The binder covers the face of a β-sheet on small ribosomal subunit protein bS6 from Verrucomicrobiota, a surface where hydrophobic side chains lie among charged ones. It is a helical minibinder of 84 residues. All structures and outcomes here are computed, and none has been confirmed by experiment.

Target sequence: MKRYEALFILEPPAKEDGLKETLDKISAEIASAGGKVETVQKMDKRNFSRVADRKHSSGQYVNIIFESQPAALEQLKHRFAMNPEVFRILFCKAAAPKPVAAA

Starting binder: GYREKRRRLKQFASDEEIDEVQRNVFELARILGFSEDEARVIFAEFLDDLYRKMRASGATSLGGFLGAMALLRFIENYVARQAQ

Predicted starting complex, target first:
């Protein structure tokens, strides 16, 4: 098991509850690939002056820390590419947490 | 230039780590809609930022500096400086 960080750029939800539903689906996909979600950090909606897709000038950013087998990343990339609510994902290795010292 | 910045960062980081930084910077810049030319500028400036941080901390690995959130924060600061 390795620890990963995934930055998701999602379609902005029409309603506040829409984001929760999308994040639940993403978490379920990670779990079905054998992963374990550690942290979900919702970020504010962001606007960027540079947009690769002219239809969308903003997106909902979410950062997810999870553990999985390295082989599961390719499976997850493929699955999320099929999800129209996921515009983009960046997968990185997550920083290892500092060991907890006995004092 | 870029080659000089890469060279001095190698005092603290492996070629593999720097290559990973490059891939992550260019991928995130593309995701955010930056041109390739601007991605090269962002990457060069990020290498300077990493060098300063590693020199100040005495770290021997980029580990804690390679995350997507750290890179996103850097790019957001870059954009803010351009708007001033």
């Amino acid at each position: 098991m390795k620890r990963y960080e995934a930055l998701f750029i999602l379609e902005p939800p029409a309603k506040e509850d829409g984001l929760k539903e999308t994040l639940d689906k993403i978490s379920a996909e990670i779990a079905s690939a054998g992963g374990k979600v550690e942290t979900v950090q919702k970020m504010d909606k962001r606007n960027f002056s540079r947009v690769a897709d002219r239809k969308h000038s903003s997106g909902q950013y979410v950062n997810i820390i999870f553990e999985s087998q390295p082989a599961a990343l390719e499976q997850l990339k493929h699955r999320f590419a099929m999800n129209p609510e996921v515009f983009r994902i960046l997968f990185c290795k997550a920083a290892a947490p500092k060991p907890v010292a006995a004092a | 230039g870029y080659r000089e910045k890469r060279r001095r960062l190698k005092q603290f980081a492996s070629d593999e780590e720097i290559d990973e930084v490059q891939r992550n910077v260019f991928e995130l810049a593309r995701i955010l809609g930056f041109s390739e030319d601007e991605a090269r500028v962002i990457f060069a400036e990020f290498l300077d930022d990493l060098y300063r941080k590693m020199r100040a901390s005495g770290a021997t690995s980029l580990g804690g500096f390679l995350g997507a959130m750290a890179l996103l924060r850097f790019i957001e600061n870059y954009v803010a400086r351009q708007a001033q």

At the start, the binder's helix 2 lies against target I9, Y61, R88, L90 and K93, while helix 4 meets target E5, L7, M43, R46, Y61 and N63. Each round changes the running best, initially the starting binder, and is compared with it.

## Round 1: positions 20 and 31

If we introduce E20→D and I31→K, should we expect the binder to improve?

Result: No, expect a large decline. Binder E20 forms a salt bridge with target K93, and I31 rests against target I9, R88 and L90. The variant cannot be placed reliably on the target. Aspartate shortens the reach to K93, while lysine brings positive charge to a largely hydrophobic patch beside an arginine. Either could be responsible.

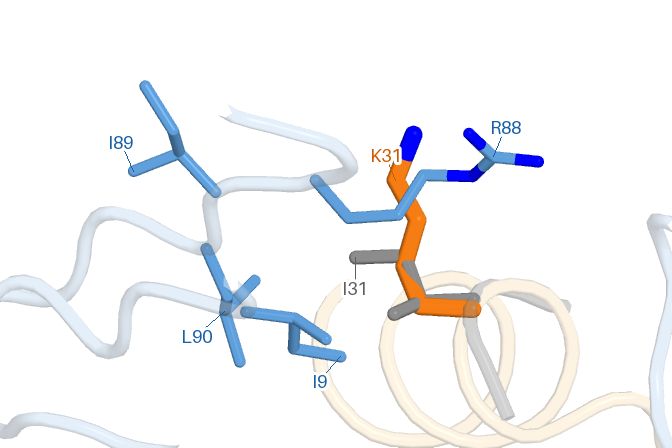
I31→K is laid onto the earlier design's pose near target I9, R88, I89 and L90, with the old side chain gray, the new one orange and target residues blue. In every panel, a dashed line is a polar contact in that particular model; only those that persist from model to model count as bonds in the text.

## Round 2: positions 63 and 64

Do G63→S and G64→P favour binding or disfavour it?

Result: They are predicted to favour it. In this binder loop, S63 only grazes target A95, as the glycine did. Position 64 had no lasting contact, but its proline now lies against target K98, in the tail beyond the sheet. Replacing two flexible glycines may also steady the loop, though neither change is tested alone. Both are carried forward in the new running best.

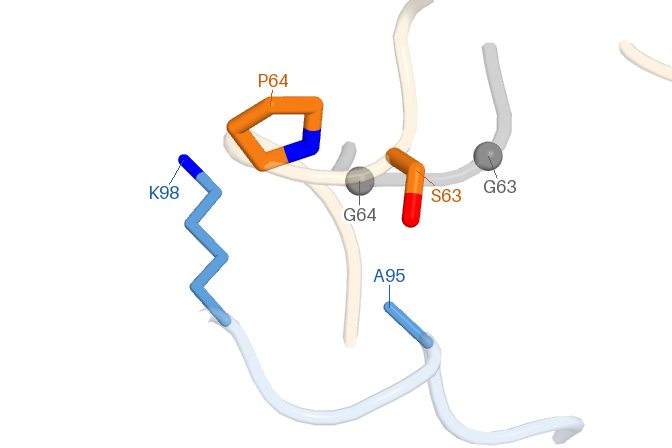
G63→S and G64→P are shown with target A95 and K98.

## Round 3: position 68

What does A68→P do to affinity for the target?

Result: It lowers predicted affinity. Binder A68, in helix 4, touches target E5 and L7 and hydrogen-bonds to E5 through its backbone. Proline adds contact with target L90 and C92, and binder N24 settles against C92. However, the backbone bonds from both 68 and M69 to E5 disappear, as does the P64 contact with K98. Proline has no amide hydrogen to donate, and the lost bonds seem to outweigh the extra packing.

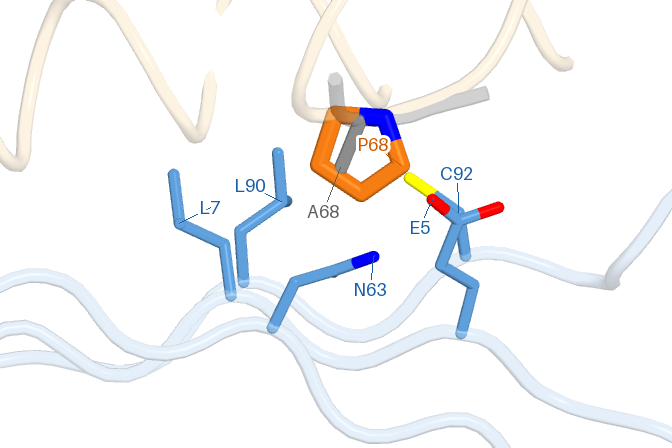
A68→P is shown with target E5, L7, N63, L90 and C92.

## Round 4: positions 24 and 34

Is the variant with N24→Q and F34→E likely to gain or lose affinity?

Result: It is likely to lose a great deal. Binder N24 only brushes target L90, F91 and C92, while F34 leans on target R50. No convincing complex emerges for the variant. Glutamate might seem a good partner for arginine, but it gives up the aromatic face, and the longer glutamine may crowd the sheet. The two effects cannot be separated.

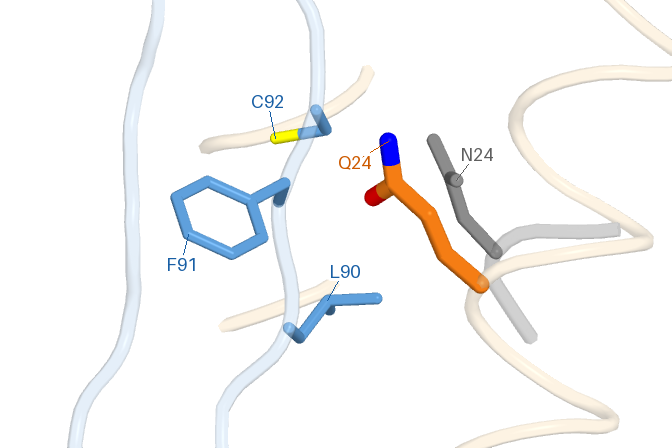
N24→Q is laid onto the earlier design's pose beside target L90, F91 and C92.

## Round 5: positions 22 and 68

Should we expect Q22→R with A68→P to improve the binder?

Result: No, expect a decline. Binder position 22 makes no lasting contact as either residue. P68 again reaches target L90 and C92 while the backbone bonds from 68 and M69 to E5 vanish. Packing of binder P64 on K98 and E20 on K93 goes too. The resemblance to round 3 points to the proline as the main cause.

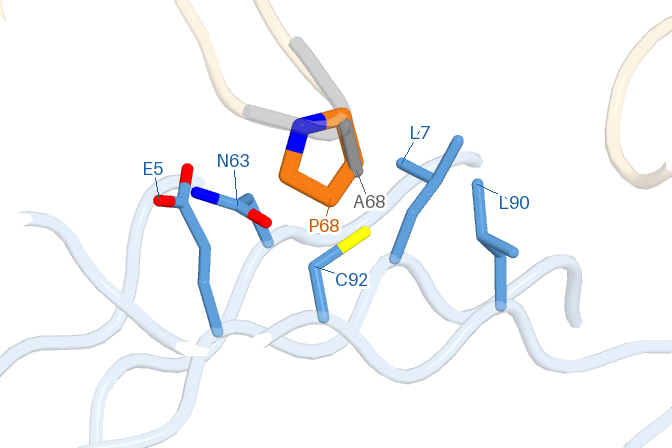
A68→P is shown among target E5, L7, N63, L90 and C92.

## Round 6: positions 24 and 68

Do N24→Y and A68→Y favour binding or disfavour it?

Result: They are predicted to disfavour it strongly. Binder N24 skims the strand carrying target L90, and A68 sits close against E5 and L7. With both tyrosines, the binding position becomes uncertain. Large rings may hold the helices off the sheet, although we cannot tell which matters more.

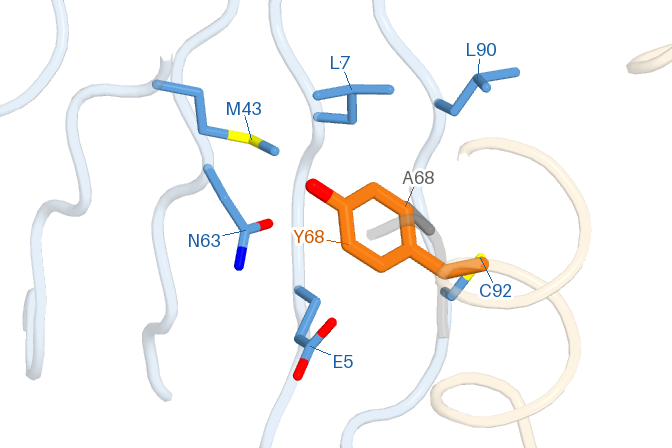
A68→Y is shown with target E5, L7, M43, N63, L90 and C92.

## Round 7: position 70

What does A70→D do to affinity for the target?

Result: It raises predicted affinity greatly. Binder A70, in helix 4, had no lasting target contact, whereas aspartate forms a salt bridge with target K98. Binder P64 also gains a backbone hydrogen bond to K98, and F65 comes to rest on K98 and P99. The charge pair appears to hold the target's tail where the binder loop can grip it. D70 joins S63 and P64 in the running best.

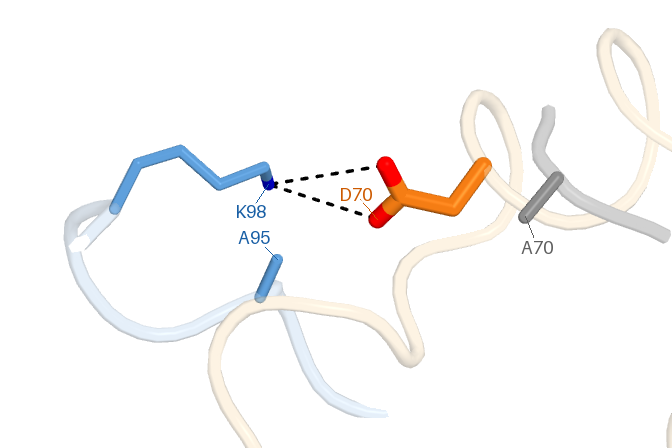
A70→D is shown with target A95 and K98.

## Round 8: positions 32 and 76

Is the variant with L32→M and E76→S likely to gain or lose affinity?

Result: Likely neither; predicted affinity holds. Methionine, also hydrophobic, keeps binder L32's contact with target Y61. Binder E76 began with a salt bridge to target R46 but has no stable contact by now, so serine, which just grazes R46, has little to lose. Binder I31 slips off L90 without evident net cost. Neither change is kept.

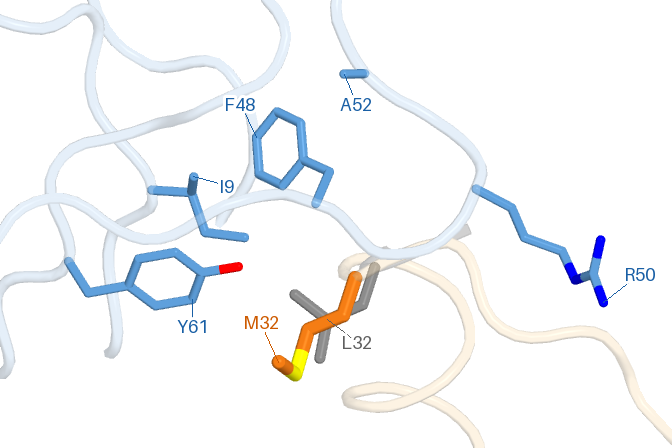
L32→M is shown with target I9, F48, R50, A52 and Y61.

## Round 9: positions 65 and 72

If we introduce F65→E and L72→F, should we expect an improvement?

Result: No, expect a large decline. Binder F72 keeps the leucine's partners, target L7, M43 and Y61. E65, however, leaves target K98 and P99 and only brushes K93, A94 and A95. Binder S63 and P64 lose their hydrogen bonds to the tail, and P64 leaves A96, though N24 gains contact with C92. This suggests the tail needs the ring at 65, but extra bulk at 72 may contribute.

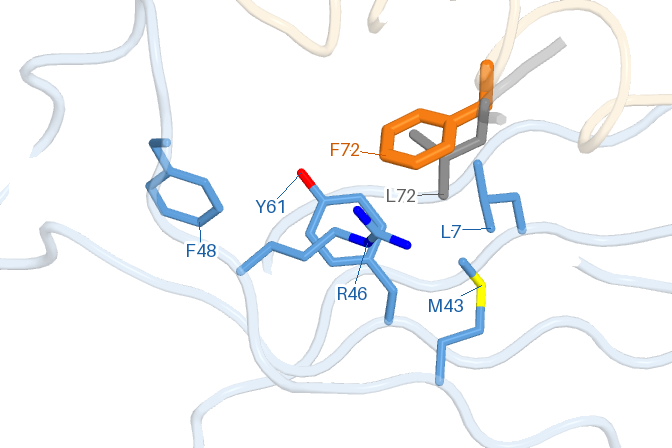
L72→F is shown with target L7, M43, R46, F48 and Y61.

## Round 10: position 57

Does S57→R favour binding or disfavour it?

Result: It is predicted to disfavour it strongly. Binder S57, in helix 3, nestles against target P99. Arginine finds no lasting partner, and binder F65 loses both K98 and P99. A long, positive side chain probably leaves the lysine-bearing tail unable to settle here.

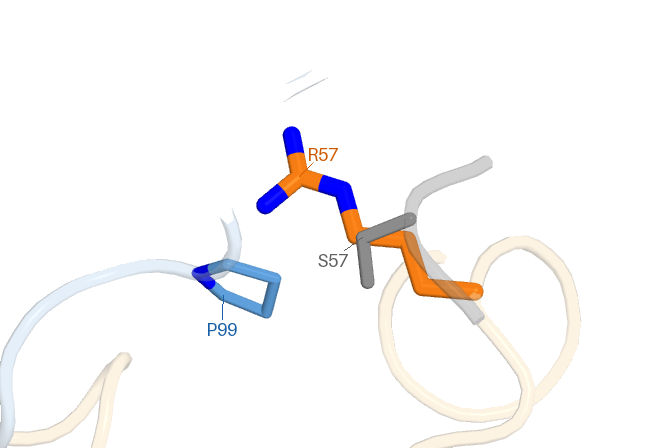
S57→R is shown with target P99.

## Round 11: position 68

What does A68→K do to affinity for the target?

Result: It lowers predicted affinity sharply. Binder A68 touches target E5 and bonds to it through the backbone, but the lysine variant has no dependable bound arrangement. Although lysine could in principle pair with E5, the site seems too tight for it.

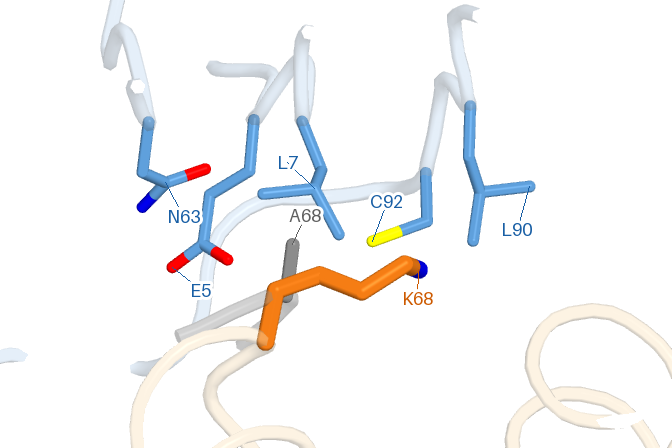
A68→K is shown with target E5, L7, N63, L90 and C92.

## Round 12: position 20

Is the E20→Y variant likely to gain or lose affinity?

Result: Likely neither; predicted affinity stays about level. Binder E20 lies along target K93 and forms a salt bridge with it. Tyrosine keeps the packing and hydrogen-bonds to the K93 backbone instead, apparently an even trade. The running best retains E20.

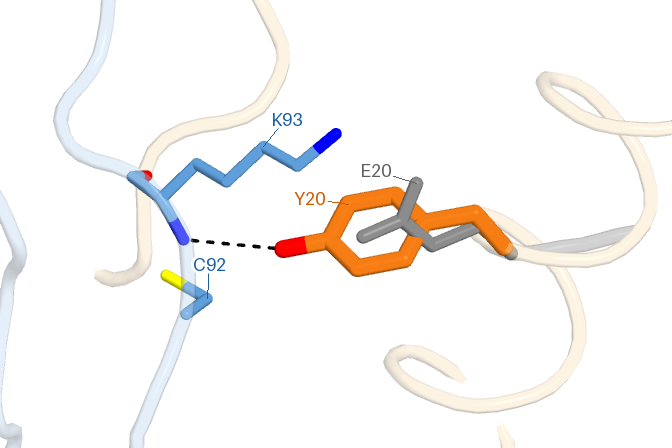
E20→Y is shown with target C92 and K93.

## Round 13: positions 32 and 65

Should we expect L32→I with F65→V to improve the binder?

Result: No, expect a large decline. Binder L32 meets target Y61, and F65 supports K98 and P99. The variant has no trustworthy placement. Both replacements stay hydrophobic, but isoleucine branches nearer the backbone and valine offers far less surface than a ring. Either shape change could be the cause.

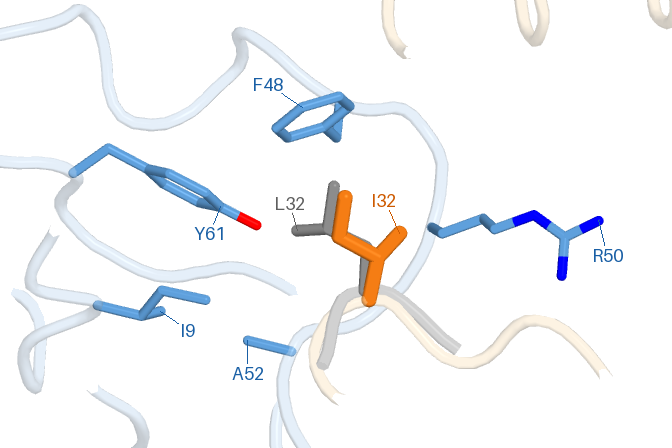
L32→I is shown with target I9, F48, R50, A52 and Y61.

## Round 14: positions 28 and 68

Do L28→V and A68→P favour binding or disfavour it?

Result: They are predicted to disfavour it strongly. Binder L28 presses on target L90 and A68 bonds to E5, but the variant cannot be positioned with confidence. Proline was costly before, and the shorter valine may also leave a gap over L90. The running best has changed since round 3, so valine cannot be assigned the steeper drop.

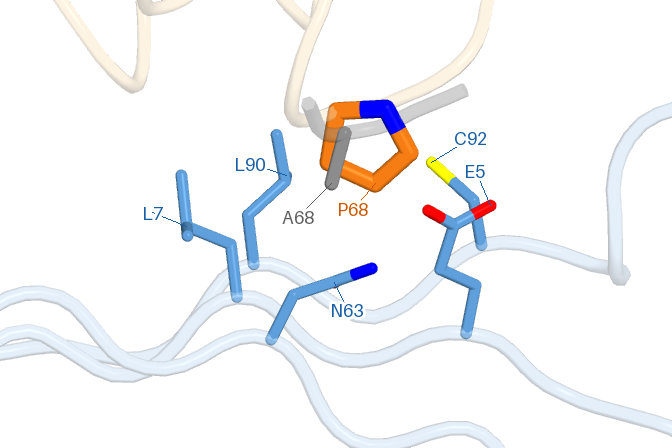
A68→P is shown beside target E5, L7, N63, L90 and C92.

## Round 15: position 67

What does G67→N do to affinity for the target?

Result: It lowers predicted affinity sharply. Binder G67, just before helix 4, lightly touches target E5, C92, K93 and A95. Asparagine sits against A95, and binder A68 gains contact with L7. Yet the hydrogen bonds from S63 to target A96 and from P64 to K98 break, and F65 leaves P99. The added side chain probably nudges the tail aside.

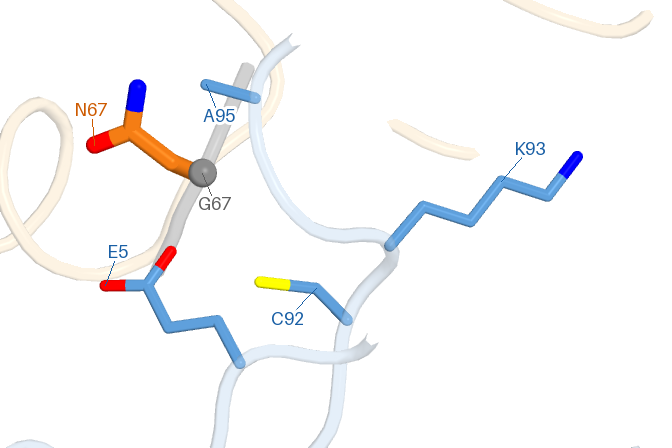
G67→N is shown with target E5, C92, K93 and A95.

## Round 16: position 64

Is the P64→K variant likely to gain or lose affinity?

Result: It is likely to lose a great deal. Binder P64 fits against target A96, K98 and P99, with a backbone bond to K98. Lysine keeps only P99, and neighbouring F65 loses its hold on the tail. A looser loop and repulsion from K98 are both plausible reasons.

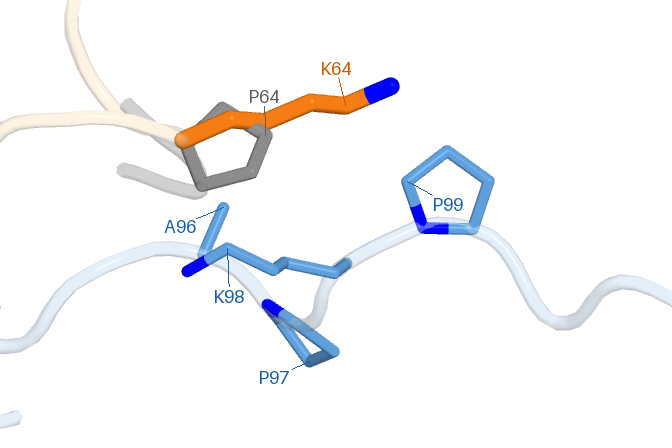
P64→K is shown with target A96, P97, K98 and P99.

## Round 17: position 28

If we introduce L28→W, should we expect the binder to improve?

Result: No, expect a large decline. Tryptophan keeps binder L28's contact with target L90 and reaches L7, while binder I31 gains a backbone bond to R88. But binder E27 loses target L90, L32 loses Y61, and M69 loses N63. The large ring seems to shift the helices out of their fit.

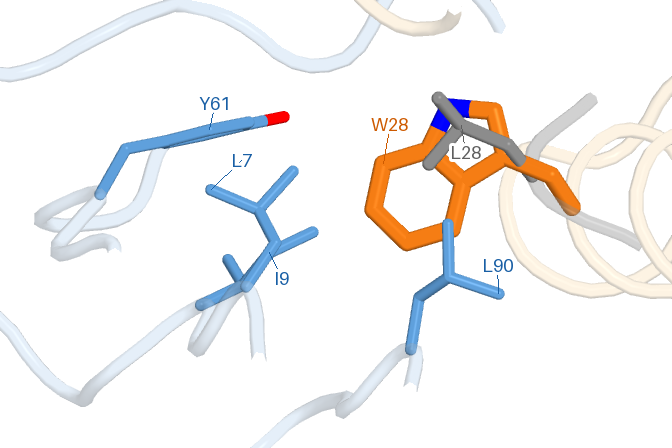
L28→W is shown with target L7, I9, Y61 and L90.

## Round 18: position 59

Does A59→Y favour binding or disfavour it?

Result: It is predicted to disfavour it. Binder A59, in the loop after helix 3, only skims target P99. Tyrosine makes fuller contact, but binder F65 loses P99. The new ring appears to displace a better interaction.

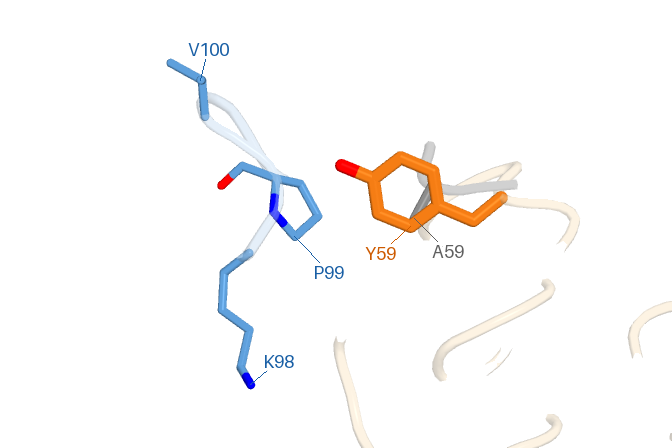
A59→Y is shown with target K98, P99 and V100.

## The overall best

The round 7 design, carrying G63→S, G64→P and A70→D, is the overall best. Its interface is modelled with confidence, and it is predicted to bind far better than the starting binder.

Final binder: GYREKRRRLKQFASDEEIDEVQRNVFELARILGFSEDEARVIFAEFLDDLYRKMRASGATSLSPFLGAMDLLRFIENYVARQAQ

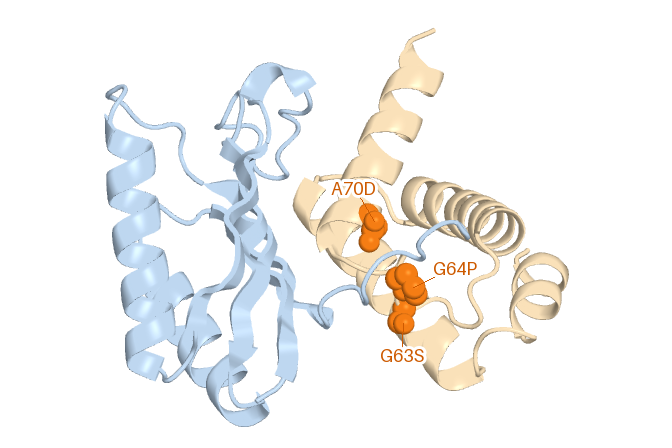
The whole final complex shows the target in pale blue and the binder in pale orange, with side chains that differ from the start as orange spheres.

## What this target wants

The predictions favour a binder that covers the sheet and also holds the tail. On the sheet, they favour medium-sized hydrophobic side chains: binder L28 and I31 over target L90, L32 against Y61 (methionine seems tolerated), and M69 and L72 around M43. Small A68 fits closely, and its backbone and that of M69 bond to target E5. At the edges, binder F34 covers target R50, and either glutamate or tyrosine at 20 suits target K93.

At the tail, they favour an acidic residue at binder 70 facing target K98, proline at 64, an aromatic ring at 65, and a backbone bond from S63 to target A96. Small residues at 57, 59 and 67 appear to leave the tail room to lie flat.

They disfavour proline or long side chains at 68, tryptophan at 28, and long, positive side chains at 57 or 64. Above all, they weigh against adding a contact at the expense of the backbone bonds to E5 or the grip on K98 and P99.